Mutating a minibinder against a Colwellia Rap1a immunity protein

The target, a Rap1a immunity protein domain-containing protein from an unclassified Colwellia: MKILIFLALLSTPFFSQAEAGGNELLERCQLAVDIFDGKELKEGSDWKAHSCVAYITGLTTMNSLYSSDEFKKKDNKYFCRPQGVTNSQAVRVVLKHLKNNPKDLHESRTFLAVLALREAFSCKV

The starting binder, 69 residues long: SLVEEIMQLILELMEAADDDNPDPEKIREILKKLYEKMQEFKEKAEENGEDGEKVYNDFFGPDWFFFLH

The predicted pose of the binder on its target:
């Protein structure tokens, strides 16, 4: 049941709209990384950077919480966060994936973000 | 449960931060509640004999609140 709730949240229709796809995520996460690097953002752009950070950090935290003892979920993680990986590092991983895969930017941001994190932070058997 | 409360607050944050015209007071309120609940999560781990900072960093990462102001 709890696993189905997590999967349902990741697959809900509000995350699959084309306008909220990879192109928008790329723009927002580039702005976030610019903040991480100490760059000054264009006027009125801060909220877009915060949107990326909230989204990616939220996904990584949700994935981690489904690994807690409450859910008994060893087989339900989409990706496995290594010890010491920061949320800003996760954002950089997602941004790099988006930049390297322009052919996929029409896909949903949830799909692309999870794919990027899963490729970088695979769960070893 | 505390885990479910944290998950619900995270979903609320993600929705609020995705608004075309975000409300910064609503976002700050959600972040304050998240901070309090995540500290409680850490404290419960410590009560069970675990390293609270390690548990916190494993689940949330050390920079959760650095960039969401």
């Amino acid at each position: 049941m709890k696993i189905l709730i997590f999967l349902a949240l990741l697959s809900t229709p509000f995350f699959s709209q084309a306008e909220a796809g990879g192109n928008e995520l790329l723009e927002r996460c580039q702005l976030a990384v610019d903040i991480f690097d100490g760059k000054e953002l264009k006027e009125g752009s801060d909220w877009k950077a915060h949107s990326c950070v909230a989204y990616i950090t939220g996904l990584t935290t949700m994935n981690s919480l489904y690994s807690s003892d409450e859910f008994k979920k060893k087989d339900n993680k989409y990706f496995c966060r290594p010890q010491g990986v920061t949320n800003s590092q996760a954002v950089r991983v997602v941004l790099k994936h988006l930049k390297n895969n322009p052919k996929d930017l029409h896909e949903s941001r949830t799909f692309l973000a999870v794919l990027a994190l899963r490729e970088a932070f695979s769960c070893k058997v | 449960s505390l885990v479910e409360e944290i998950m619900q607050l995270i979903l609320e944050l993600m929705e609020a931060a995705d608004d075309d015209n975000p409300d910064p007071e609503k976002i700050r309120e959600i972040l304050k509640k998240l901070y309090e609940k995540m500290q409680e999560f850490k404290e419960k781990a410590e009560e069970n004999g675990e390293d609270g900072e390690k548990v916190y960093n494993d689940f949330f990462g050390p920079d959760w609140f650095f960039f969401l102001h």

The target site is largely helical, running from Trp47 to Tyr66, with Arg28, Arg109 and Asn87 nearby and loop residues such as Glu70, Phe71 and Gln83 alongside. The binder's first helix lies along it, joined by the third helix and the tail.

All structures and effects on binding described here come from a prediction model, not from laboratory tests. Each step mutates the working design, the best so far, and is compared with it. Mutated residues belong to the binder, and the residues they touch to the target.

1. D58Y+D63L+W64L alters Asp58, which grazes Ser64, Arg81 and Gln83; Asp63, which hydrogen-bonds to Asn87 and Ser88; and Trp64, which rests on Thr57 and hydrogen-bonds to Thr61. The variant is predicted to lose much of its affinity, and no reliable complex emerges. Leucine cannot make either side chain's hydrogen bonds, a possible cause.

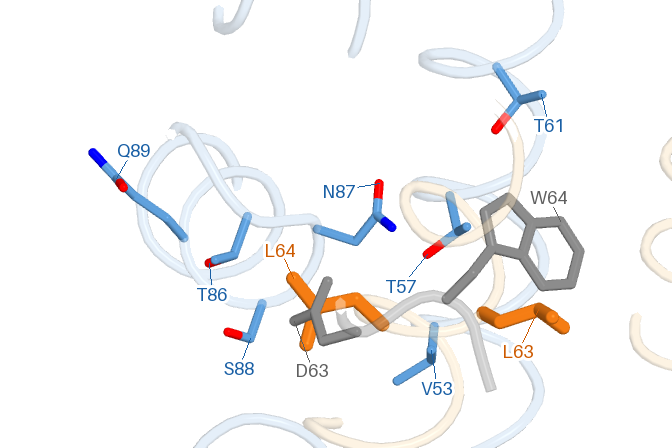
D63L and W64L overlaid on the earlier pose near Thr57, Thr61, Asn87 and Ser88, with old side chains gray, new ones orange and target residues blue. Only one of the repeated predictions is pictured each time, with dashes for its possible hydrogen bonds; only those that persist from model to model count as bonds in the text.

2. I6K+L11F changes two first-helix residues, Ile6 against Leu65 and Leu11 against Leu9 and Met62. The modelled interface is far less stable, its geometry uncertain. A charge beside Leu65 or a bulky ring beside Met62 could disturb this nonpolar surface.

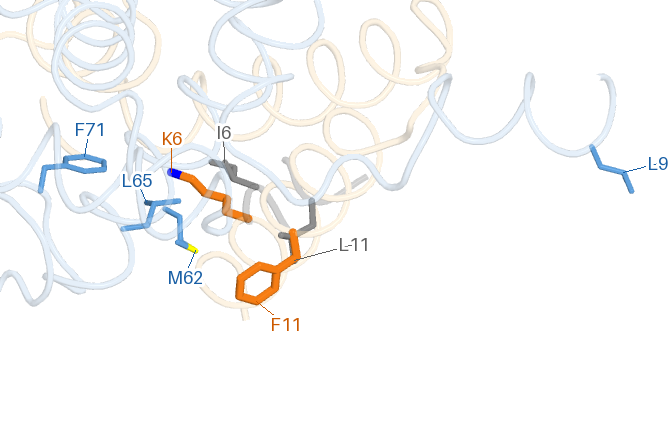
I6K and L11F near target Leu9, Met62 and Leu65.

3. S1G+D20E+F59L replaces Ser1, hydrogen-bonded to Glu70; Asp20, brushing Trp47; and Phe59, lying on Ser64, Leu65 and Ser68. The predicted verdict is an equivalent binder, and the mutations are dropped. Glu20 packs on Trp47, while Leu59 keeps Ser64 and makes backbone hydrogen bonds with Ser64 and Arg81. These gains may offset losses that include the Glu70 bond and one from binder Ala17 to target Ser51.

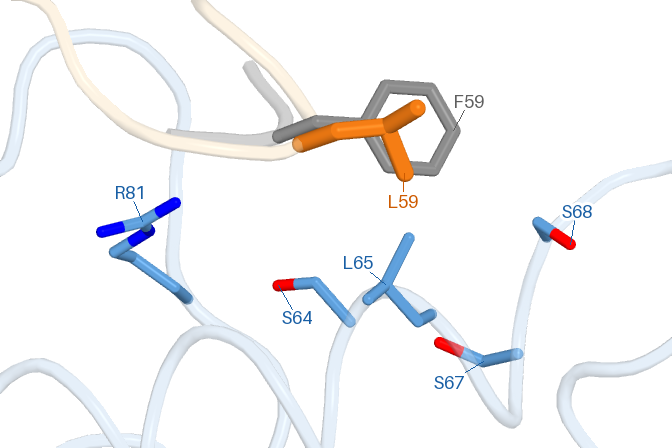
F59L beside target Ser64, Leu65, Ser68 and Arg81.

4. S1R+M7F changes Ser1, the partner of Glu70, and Met7, nestled among Met62, Leu65, Tyr66 and Phe71. Computed affinity falls steeply, and the binder cannot be placed with confidence. Since step 3 tolerates losing Ser1, a rigid ring in place of flexible methionine is the likelier culprit.

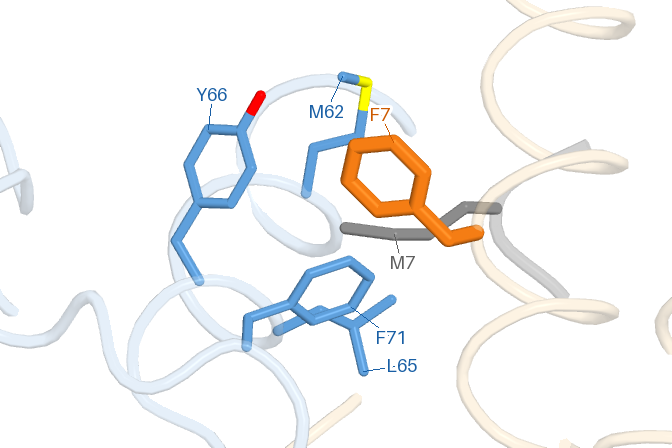
M7F among target Met62, Leu65, Tyr66 and Phe71.

5. K54E+N57F alters the third helix, where Lys54 just reaches Gln83 and Asn57 has no lasting partner. The binder is predicted to grip far worse, with no dependable pose. Such sparse contacts do not explain the loss.

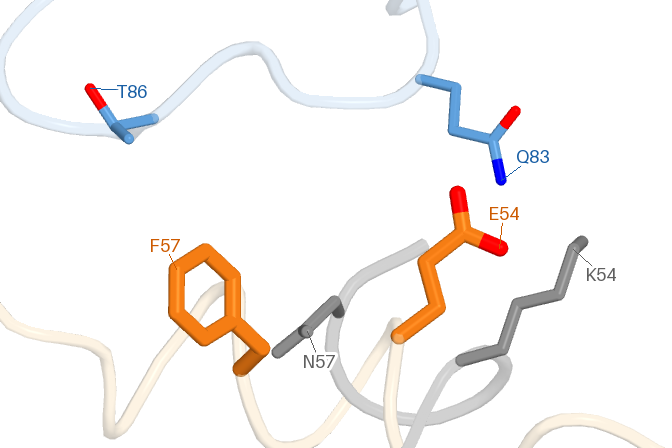
K54E and N57F overlaid on the earlier pose near target Gln83 and Thr86.

6. M14E+F59L replaces Met14, which covers Tyr55, Gly58 and Leu59, and Phe59, next to Leu65. The mutant is expected to bind far less avidly, and its position is unresolved. F59L is tolerated in step 3, so burying a charge at position 14 is the probable cause.

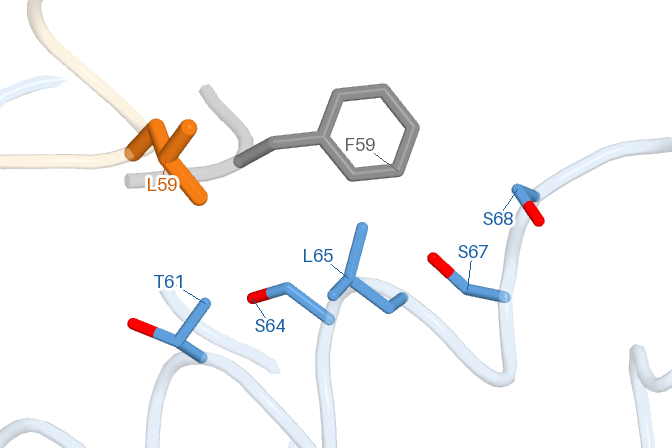
F59L overlaid on the earlier pose near target Ser64, Leu65 and Ser68.

7. V3A+F60Y+F67M changes Val3 on Leu65, Phe60 on Thr61 and Leu65, and Phe67 on Phe36 and Val53. Predicted affinity suffers a large loss, and no trustworthy arrangement appears. Trimming Val3, adding a hydroxyl at 60 or removing the ring at 67 could each spoil nonpolar packing.

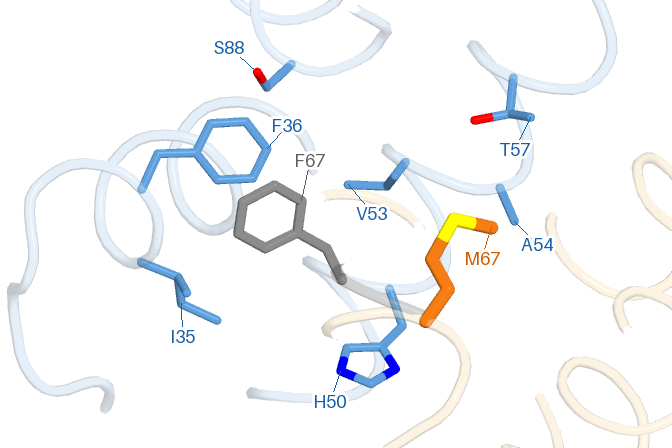
F67M near target Ile35, Phe36 and Val53.

8. D20F+F59H revisits Asp20, at the fringe of Trp47, and Phe59, over Ser64, Leu65 and Ser68. The interface is plausibly as stable as before in the model, so the working design stands. Phe20 leans on Trp47, while His59 trades its packing for a backbone hydrogen bond with Arg81. Both positions appear to allow some variety.

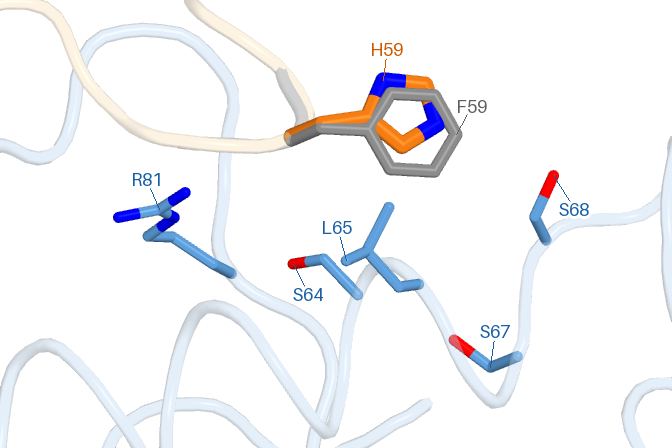
F59H beside target Ser64, Leu65, Ser68 and Arg81.

9. L11V+F59I+F60V alters Leu11, on Leu9 and Met62, and the two phenylalanines that share Leu65. The computed verdict is a severely impaired binder that docks nowhere convincingly. Smaller, beta-branched side chains may underfill the interface and suit helices less well.

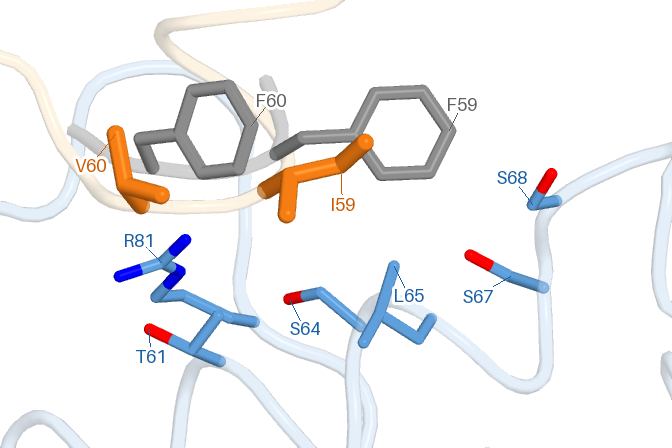
F59I and F60V near target Thr61, Ser64 and Leu65.

10. F41M+D58E changes second-helix Phe41, which touches Leu65, and Asp58, in faint contact with Ser64, Arg81 and Gln83. Predicted affinity drops sharply, leaving the pose in doubt. The Phe41 ring may brace the binder as well as the interface, though Glu58 cannot be excused.

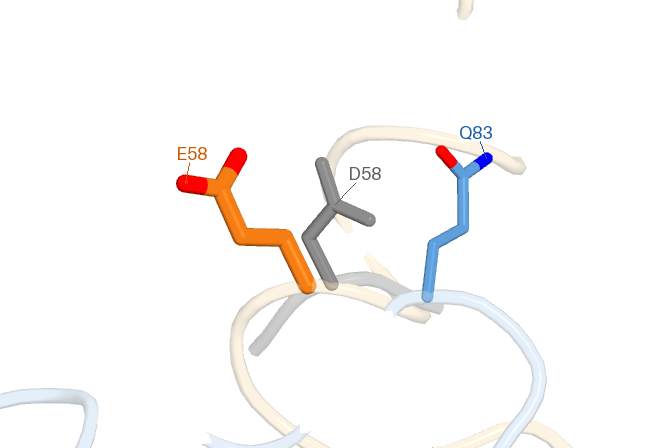
D58E near target Gln83.

11. I6L+L13R+F41G replaces Ile6 and Phe41, both against Leu65, and Leu13, against Ala54. The modelled grip is much worse, without a credible complex. Glycine probably leaves a cavity and weakens its helix, and arginine is a poor match for alanine's methyl group.

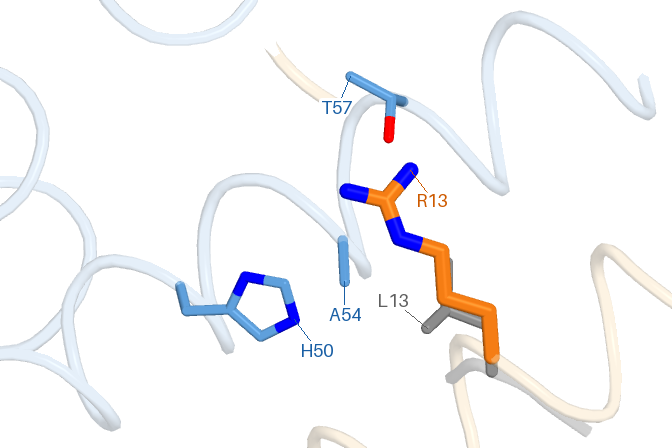
L13R near target His50, Ala54 and Thr57.

12. E4R+F60H changes Glu4, close to the like-charged Glu70, and Phe60, seated on Thr61 and Leu65. The mutant should bind far less avidly according to the model, which cannot settle its placement. Any relief of repulsion may be outweighed by putting polar histidine against Leu65.

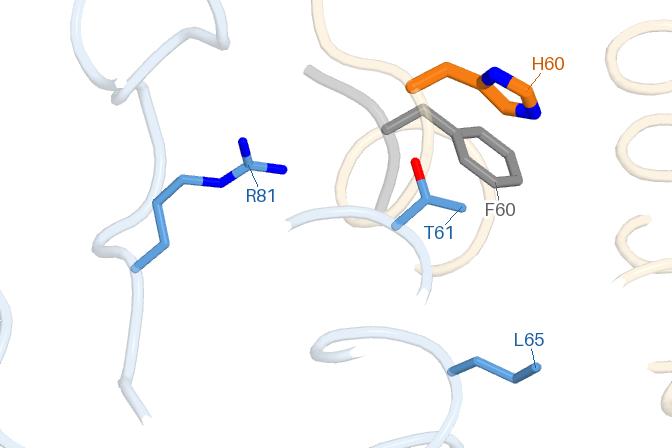
F60H beside target Thr61, Leu65 and Arg81.

13. I6S+K54R+F59L alters Ile6 and Phe59, both touching Leu65, and Lys54, skimming Gln83. The variant is predicted to lose affinity heavily and has no well-defined pose. With F59L tolerated earlier and K54R keeping its charge, suspicion falls on small, polar Ser6.

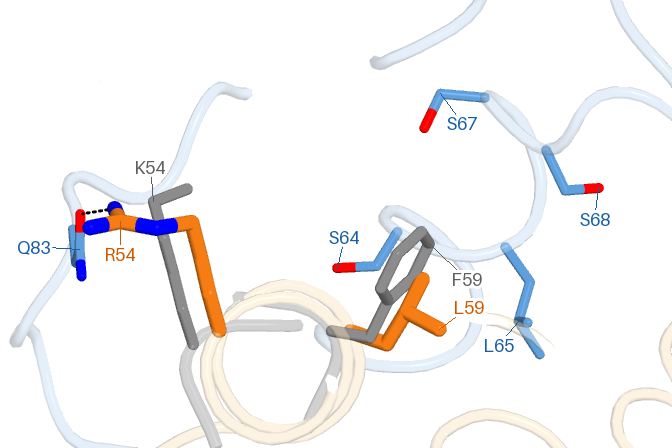
F59L and K54R near target Ser64, Leu65 and Gln83.

14. P24Q+E50L changes Pro24 in the second helix and Glu50 in the following loop, neither in steady contact with the target. The modelled interface is more stable, and this variant becomes the working design. Gln24 only brushes Trp47, but Leu50 packs on Phe71, as binder Phe41 and Ala45 now do too. Binder Asp58 gains a backbone hydrogen bond with Lys73. On the binder's first helix, Met7 leaves Phe71, and Ser1 and Glu4 part from Glu70. A new nonpolar seat for Phe71 probably explains the gain, although neither mutation is tested alone.

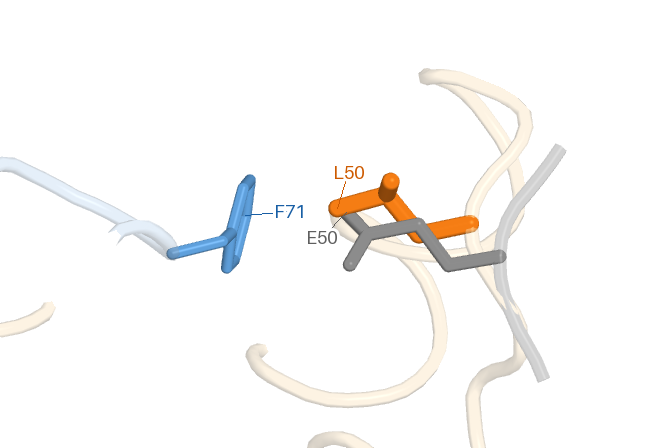
E50L beside target Phe71.

15. Y35F+W64F replaces Tyr35, which has no regular target partner, and Trp64, which packs on Thr57 and hydrogen-bonds to Thr61. The predicted verdict is an equivalent binder, and neither mutation is kept here. Phe35 stays clear of the target, and Phe64 retains Thr57, suggesting that the Thr61 hydrogen bond is dispensable.

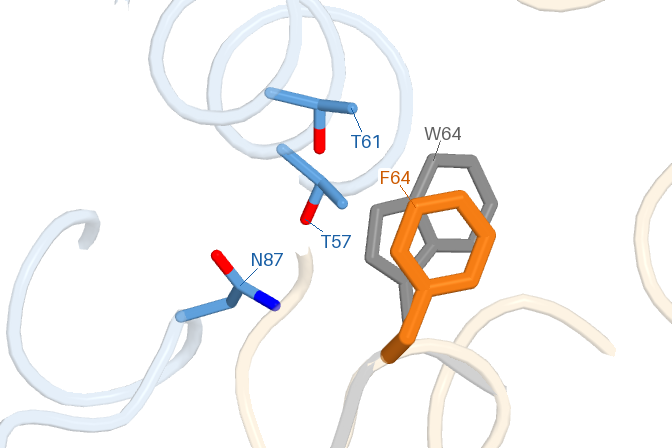
W64F beside target Thr57 and Thr61.

16. P22D+D63Y changes Pro22, resting on Trp47, and Asp63, bonded to Asn87 and Ser88. Computed affinity falls a long way, and the binding mode becomes unclear. Like leucine in step 1, tyrosine probably cannot replace a compact carboxylate that accepts backbone hydrogen bonds, though Asp22 may contribute.

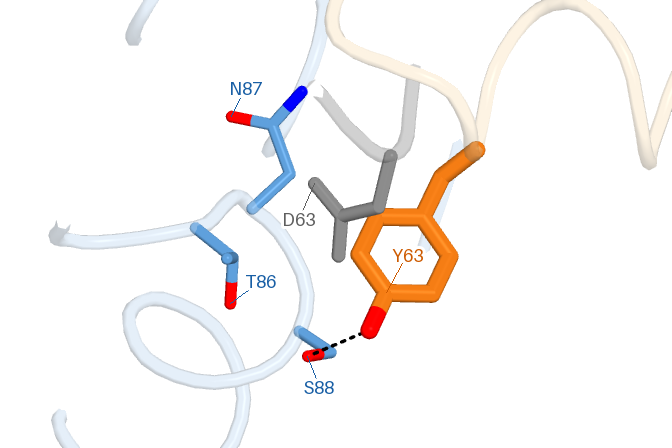
D63Y near target Thr86, Asn87 and Ser88.

17. D19E+P22H+W64F alters Asp19, glancing off Trp47; Pro22, packed on it; and Trp64, against Thr57 and Thr61. The binder is predicted to grip better, and all three mutations are kept. Glu19 still only grazes Trp47, His22 packs on it, and Phe64 covers both threonines, while binder Leu68 loses His50. Since W64F brings no gain in step 15, the loop mutations or the combination may be responsible, but the contacts do not settle this.

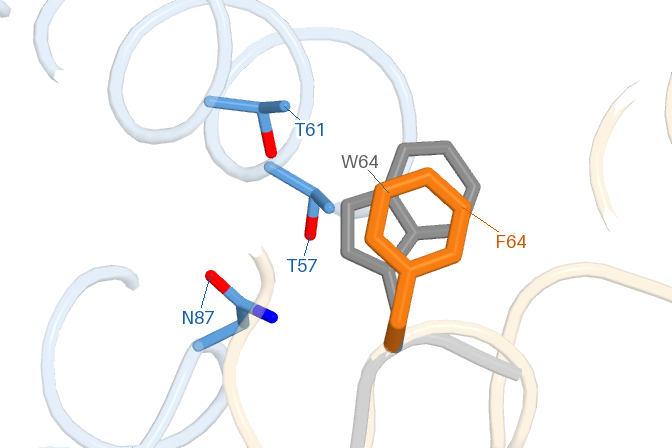
W64F against target Thr57 and Thr61.

The best design comes from step 17 and carries D19E+P22H+P24Q+E50L+W64F. It has a confidently modelled interface and is predicted to bind far better than the start.

Its sequence: SLVEEIMQLILELMEAADEDNHDQEKIREILKKLYEKMQEFKEKAEENGLDGEKVYNDFFGPDFFFFLH

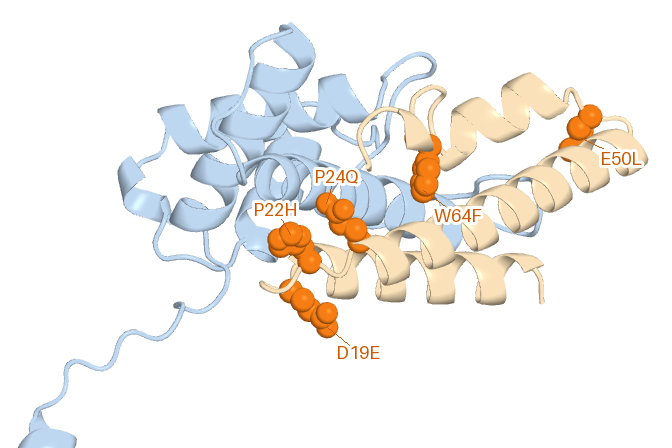
The final complex, with the target pale blue, the binder pale orange and side chains that differ from the start as orange spheres.

The predictions favor a nonpolar face on the binder's first helix, with Val3, Ile6, Met7, Ile10, Leu11, Leu13 and Met14 covering the target from Ala54 to Tyr66. Binder Phe60 adds to the packing on target Leu65, and Phe67 reaches target Phe36 and Val53. Target Phe71 appears best served by a nonpolar seat that includes binder Leu50 and Phe41. Two binder aspartates supply polar anchors: Asp63 bonds to target Asn87 and Ser88, and Asp18, never mutated, forms salt bridges with target Arg28 and Arg109.

The models accept either tryptophan or phenylalanine at binder position 64, proline or histidine at 22, and some variety at 1, 20 and 59. They disfavor variants that put charged or polar residues on the nonpolar face, enlarge Met7, or replace Phe41, Phe60 or Asp63, and even lightly engaged third-helix residues deserve caution. Because every step combines mutations, these preferences for individual positions remain inferences.